Replacements in a minibinder against a Streptomyces TIGR03086 family metal-binding protein

Target sequence: MNDTDSTLLSHFDIASEGFSDRLSRLRAMPDTCWENATPCTEWNVRQLVNHMIQGSRIYTSLLRGGSSAEFMANLDHEALDGDLVTTYRDAVAECRAAFHAVGALDQIVDYPFGPVPGRQLLGLYVVDAVTHTWDLARAVQLDERLDAHTVRWILDNFPWIYHDVSESPLTDSNRYYGPPTEAPTSDTSQQGRLLHTMGRKP

Starting binder sequence: MDVKGMSFEELLELVEKELPPEIAKKIKKSARAARPWFRHLPLPPASAENGKENYKAYFRGKFPDLSPELNELIDALVEEVFAQ

The two are predicted to dock like this:
Amino acid sequence: MNDTDSTLLSHFDIASEGFSDRLSRLRAMPDTCWENATPCTEWNVRQLVNHMIQGSRIYTSLLRGGSSAEFMANLDHEALDGDLVTTYRDAVAECRAAFHAVGALDQIVDYPFGPVPGRQLLGLYVVDAVTHTWDLARAVQLDERLDAHTVRWILDNFPWIYHDVSESPLTDSNRYYGPPTEAPTSDTSQQGRLLHTMGRKP
Amino acid sequence: MDVKGMSFEELLELVEKELPPEIAKKIKKSARAARPWFRHLPLPPASAENGKENYKAYFRGKFPDLSPELNELIDALVEEVFAQ
Repeated sequence: MNDTDSTLLSHFDIASEGFSDRLSRLRAMPDTCWENATPCTEWNVRQLVNHMIQGSRIYTSLLRGGSSAEFMANLDHEALDGDLVTTYRDAVAECRAAFHAVGALDQIVDYPFGPVPGRQLLGLYVVDAVTHTWDLARAVQLDERLDAHTVRWILDNFPWIYHDVSESPLTDSNRYYGPPTEAPTSDTSQQGRLLHTMGRKP
Repeated sequence: MDVKGMSFEELLELVEKELPPEIAKKIKKSARAARPWFRHLPLPPASAENGKENYKAYFRGKFPDLSPELNELIDALVEEVFAQ
């Protein structure tokens, strides 16, 4: 298809490690930090971390032939056991392996908002993980700086990452809808632009 | 029943009142988990409608013997899961 698959897989690693790094630092912080509010107003820190664990597991299921119904069935599962840092790390490792499997990026998965190729699902994961890295960092006063290369990549590829394949097939031409990010000069921070796009107020 | 204009929390209360307790518990737990997942995604309108239809179909498959009136209540709850 193109040379972007290697780039996608590298951004998965950067995004998941960004979240994992902040999550690991939580071990050295007071246990009350798990109950801190986050920018996701419905979630405290514990619930945000659970979303990331379950999101990784659900994406793994989709890549392995799981259905949108199974996606819906797993939304309310909670990672209740033990060390959530280790649980997240294990869930991400399984998800990573699923994306690396032969044909994984080309197959169409039953994403509940519309069928998508695996490479589009990977892009969705990257945006989610990068955005929630900021949410966690804000909630527990860790480093809020996101990886600049990944942020730029998300902004450049945002149109195809969120492309509605039910309206037209995702193709190489759809991947370049033009930069929605030829930004007004009023917001010079790429990170600020991404966070505003994702409904945050940095 | 008239569910128009009811908030997410009002619809959850109505679900608790009108459905068998075991079914109501499962629906409430699912919807409370789903709302923060879905309401903040930057979804195109067609994708959001797909998500709503899939979630409605999920509940119909999971609880296939509910009356049309109870299915309407669940559908209204699903609409509010995606509401800003």

Nothing here was measured, and all structures and outcomes are computed predictions.

Benchmarked against the starting design, the L41I mutant ranked lower for predicted binding. The binder's L41 had rested against target F113, whereas isoleucine only grazed target Y177. The side chains are equally large and similarly hydrophobic, so branching closer to the backbone probably suited the approach to F113 less well. The starting design remained the running best.

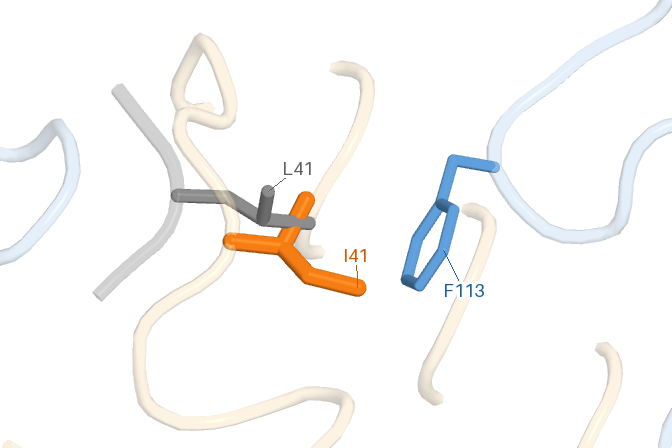
L41I beside target F113, with the old side chain in gray, the new one in orange and the target in blue. Only one of the repeated predictions is pictured each time, with dashes for its possible hydrogen bonds; the description keeps to bonds found in a majority of the models.

In the S30R, F38L, L43M mutant, the modelled bond with the target was far weaker than in the running best. Binder F38 had nestled among target F71, M72, L75 and F113, and L43 had also met F113, while S30 only brushed M72 and D76. The mutant could not be placed reliably, so there were no new contacts to read and no single replacement to blame.

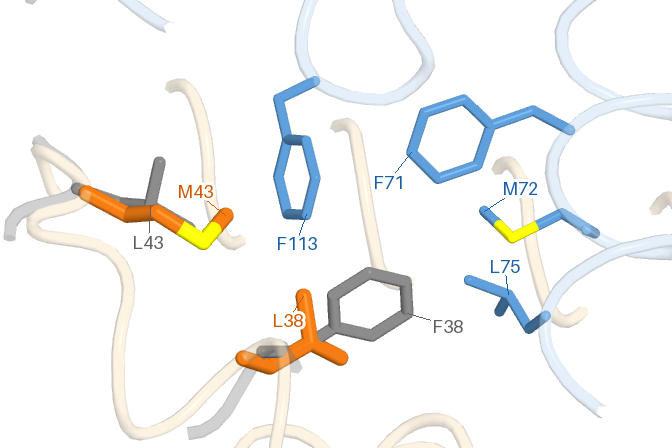
F38L and L43M laid onto the earlier design's pose, with target F71, M72, L75 and F113.

For the G51D mutant, predicted affinity fell sharply relative to the running best. Binder G51, in helix 3, had been just within reach of target M72, P112 and F113. No dependable complex emerged with aspartate, which may have been too bulky or too charged for these nonpolar surroundings.

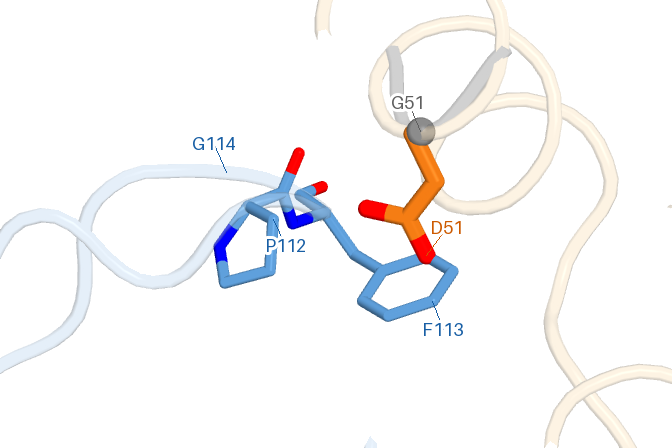
G51D laid onto the earlier design's pose, with target P112, F113 and G114.

Set against the running best, the F38Q, S47D mutant ranked far lower for predicted binding, and its position on the target was uncertain. Glutamine replaced the binder ring that had joined target F71, M72, L75 and F113, and aspartate put a charge where S47 had skimmed F113. Either could have been costly, since polar groups lose their water against a hydrophobic surface and get little in return.

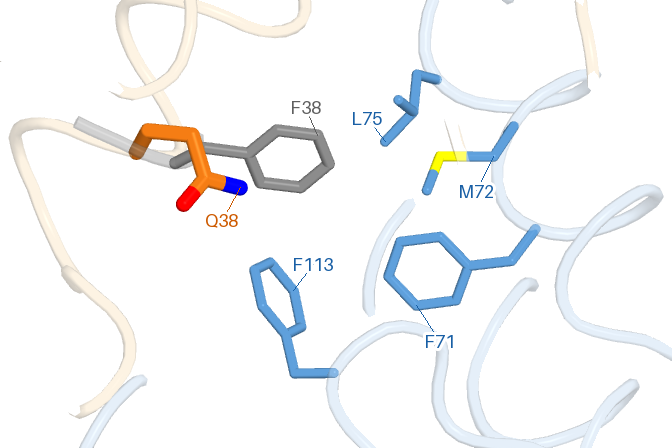
F38Q laid onto the earlier design's pose, with target F71, M72, L75 and F113.

In the S47M mutant, the bond with the target was predicted to be stronger than in the running best. Where the binder's serine had hardly reached target F113, methionine lay against both Y111 and F113. Its long, flexible, nonpolar side chain plausibly covered aromatic surface that serine had left open. Elsewhere, binder H40 traded its hydrogen bond to target E42 for contact with C40 and W43, and binder N50 met target G114. S47M was carried forward.

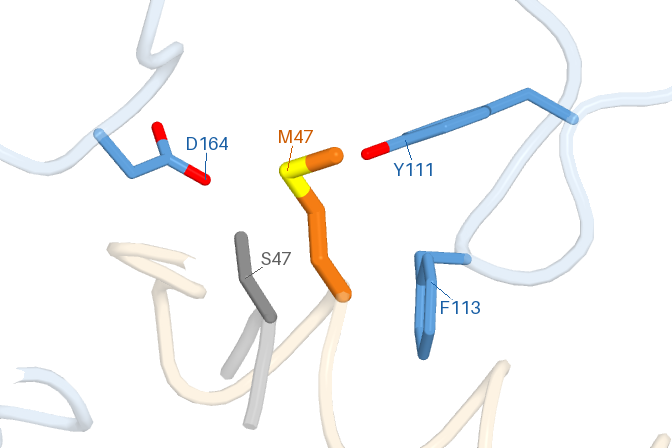
S47M with target Y111, F113 and D164.

For the R35F, R39A mutant, computed affinity dropped far below that of the running best. Binder R39 had formed a salt bridge with target E42, but alanine only grazed target Y177. Phenylalanine at position 35 sat more firmly against E42 than arginine had, yet offered it no opposite charge. The lost salt bridge was a likely cost, although the paired replacements did not isolate it.

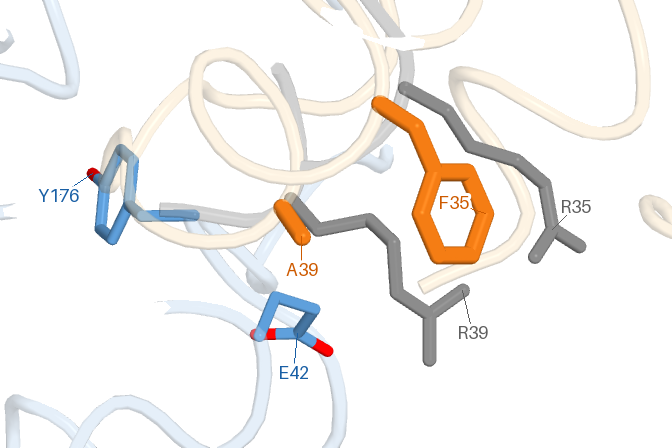
R39A and R35F with target E42 and Y176.

Benchmarked against the running best, the A33Y, W37N mutant ranked about equally for predicted binding. Binder W37 had spanned target H51, G55, I58, F71 and L75, while the smaller asparagine met only W43 and H51. Tyrosine at position 33 kept alanine's contact with target D76, added L75 and E78, and hydrogen-bonded to E78. The binder also shifted, bringing its K29 to E78 and its S30 backbone into a hydrogen bond with D76. These gains may have offset the missing tryptophan, but the pair was not kept.

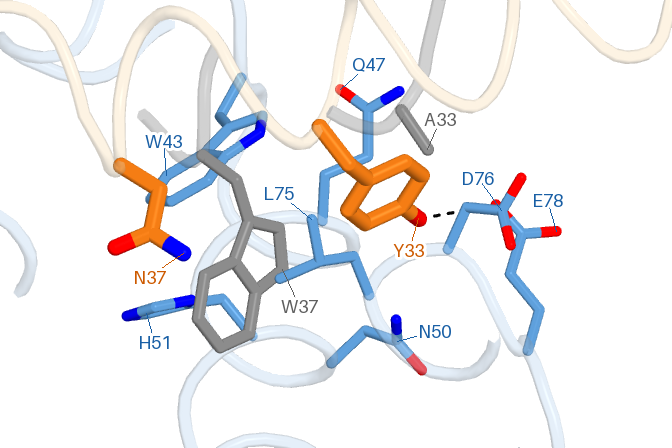
W37N and A33Y with target W43, Q47, N50, H51, L75, D76 and E78.

In the A34D, P36K mutant, the modelled bond was much weaker than in the running best. Binder A34 had lain lightly against target L75, and P36 against target E42 and W43. The prediction gave no trustworthy arrangement for the mutant. A carboxylate beside leucine or the loss of proline's compact ring could each have mattered.

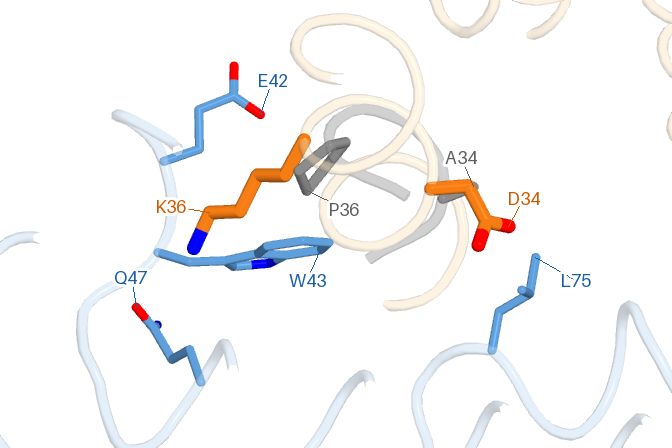
P36K and A34D laid onto the earlier design's pose, with target E42, W43, Q47 and L75.

For the N54D mutant, predicted affinity fell steeply relative to the running best. Binder N54 had hydrogen-bonded to the backbone of target P112, whereas aspartate made only glancing contact with target S68, M72, Y111 and P112. A proline's backbone can accept a hydrogen bond but cannot donate one. Aspartate has nearly the shape of asparagine but lacks its donor group, which probably explained the loss.

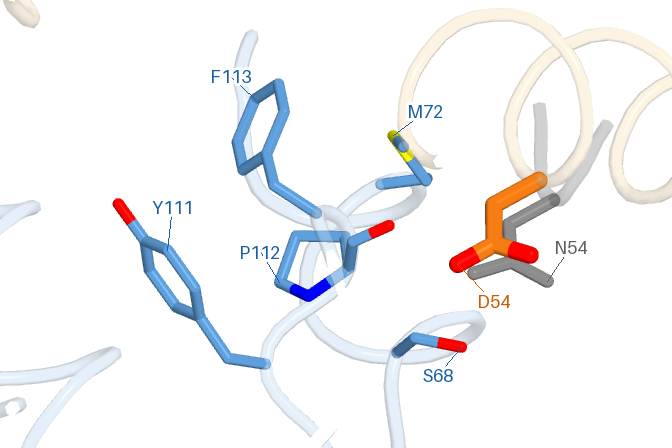
N54D with target S68, M72, Y111, P112 and F113.

Compared with the running best, the P36R, L41G mutant ranked lower for predicted binding. Arginine kept proline's contact with target W43 but lost E42, and formed no salt bridge despite its charge. Glycine gave up the contact of binder L41 with target F113 and barely reached target R200. Binder M47 also slipped off target Y111. The result was consistent with a need for leucine against F113, though P36R may have contributed.

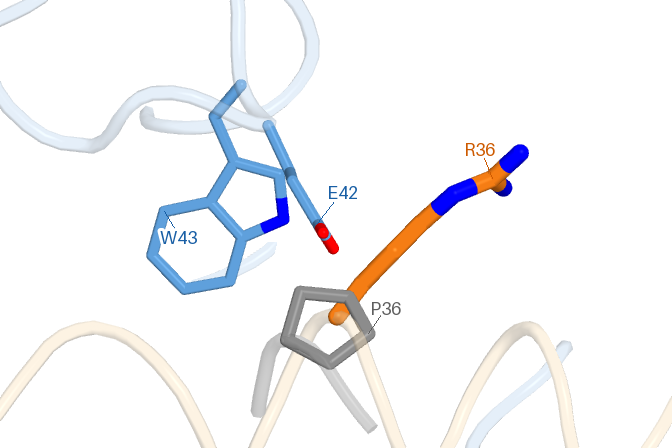
P36R with target E42 and W43.

In the A46G, A48V mutant, the computed bond was stronger than in the running best. At the start of the binder's helix 3, glycine lightly touched target D164 and S166, and valine gave up alanine's contact with target Y176 for a faint one with F113. These contacts did not explain the improvement. The gains lay elsewhere, as binder F38 met target F71, L43 met Y162 and P44 met D164, although binder H40 lost C40 and W43. The pair may have helped the preceding loop settle, and both replacements were carried forward.

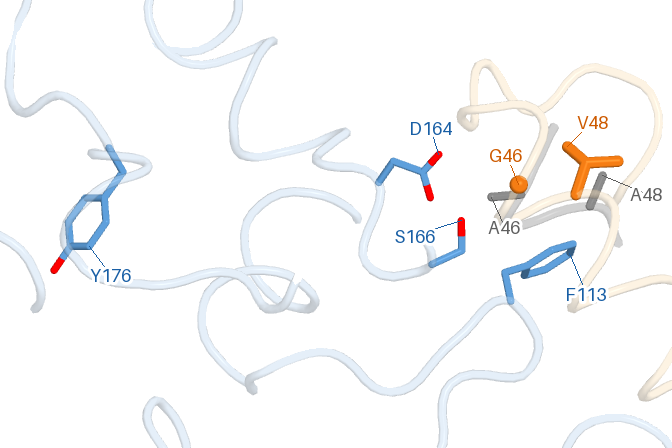
A46G and A48V with target F113, D164, S166 and Y176.

For the S7T mutant, predicted affinity stayed about level with the running best. Position 7 lay in a binder loop, where neither serine nor threonine made lasting contact with the target, so the extra methyl group presumably had little to act on. The replacement was not kept.

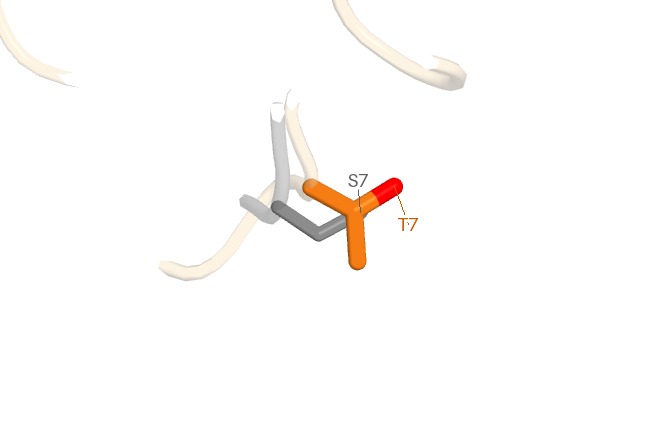
S7T, with no target residue close enough to be drawn.

Benchmarked against the running best, the F38L mutant ranked far lower for predicted binding. The binder's phenylalanine had reached target F71, M72, L75 and F113, but leucine retained only F113, and binder A33 lost target L75 as well. A new hydrogen bond from the binder's G46 backbone to target D164 did not compensate. Made alone, this replacement suggested that hydrophobicity was not enough and that the site needed the breadth of the ring.

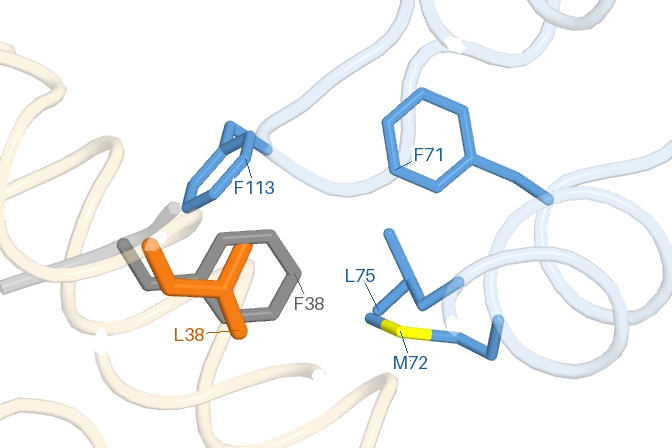
F38L with target F71, M72, L75 and F113.

In the S30T, R39K mutant, the modelled bond was weaker than in the running best. Threonine brushed target M72 and D76 just as serine had, and lysine preserved the salt bridge to target E42, so the replaced residues offered no clear explanation. Binder K26 even gained a salt bridge to D76. The cost may have come from looser hydrophobic contact, as binder W37 lost target W43, F38 lost M72 and L41 lost F113.

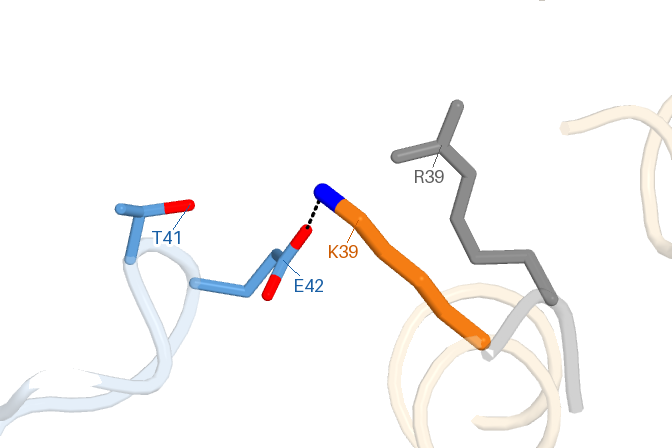
R39K with target T41 and E42.

For the P42H, N50H, N54S mutant, predicted affinity rose relative to the running best. Binder H42 lost proline's contact with target Y162 but stayed against M198 and hydrogen-bonded to its backbone, which proline could not do. At position 50, histidine moved the hydrogen bond from the backbone of target F113 to that of P112, while lying along F113 and G114. Binder S54, a donor like asparagine, kept the bond to P112 and also rested against it. The backbones of binder G46 and M47 gained hydrogen bonds to target D164, while binder W37 lost one to target H51. The added polar pairing may have helped, but no single replacement could be credited. All three were kept.

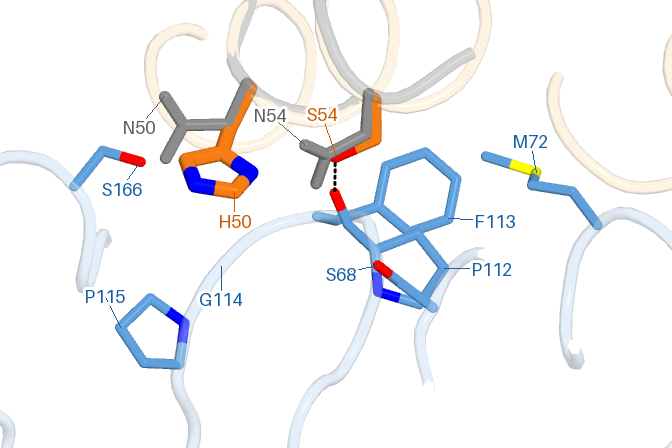
N50H and N54S with target S68, M72, P112, F113, G114, P115 and S166.

That mutant was the best overall, carrying P42H, A46G, S47M, A48V, N50H and N54S. It ranked far above the starting design for predicted binding, and its interface was modelled with confidence.

Final binder sequence: MDVKGMSFEELLELVEKELPPEIAKKIKKSARAARPWFRHLHLPPGMVEHGKESYKAYFRGKFPDLSPELNELIDALVEEVFAQ

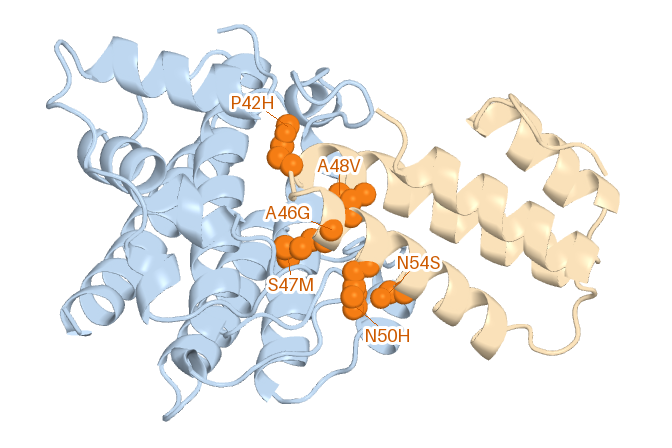
The whole final complex, with the target in pale blue, the binder in pale orange and the side chains that differ from the start as orange spheres.

Overall, the predictions favored close hydrophobic cover of target F113 and the nearby M72 and L75. In the binder, this meant a broad aromatic ring at position 38, leucine at 41 and a long nonpolar side chain such as methionine at 47, which also reached target Y111. Binder L43 and F82 added contact with F113, and Y55 and Y58 with M72. Binder W37 covered the target surface around H51, I58 and L75, though its loss was tolerated alongside A33Y.

Around this core, the predictions favored a hydrogen-bond donor at binder position 54 for the backbone of target P112, and arginine at 39 facing target E42. The histidines at 42 and 50 and the G46 and V48 pair were supported only in combination. The changes to avoid were aspartate at 51 or 54, leucine at 38 and isoleucine at 41, each of which lowered predicted binding on its own.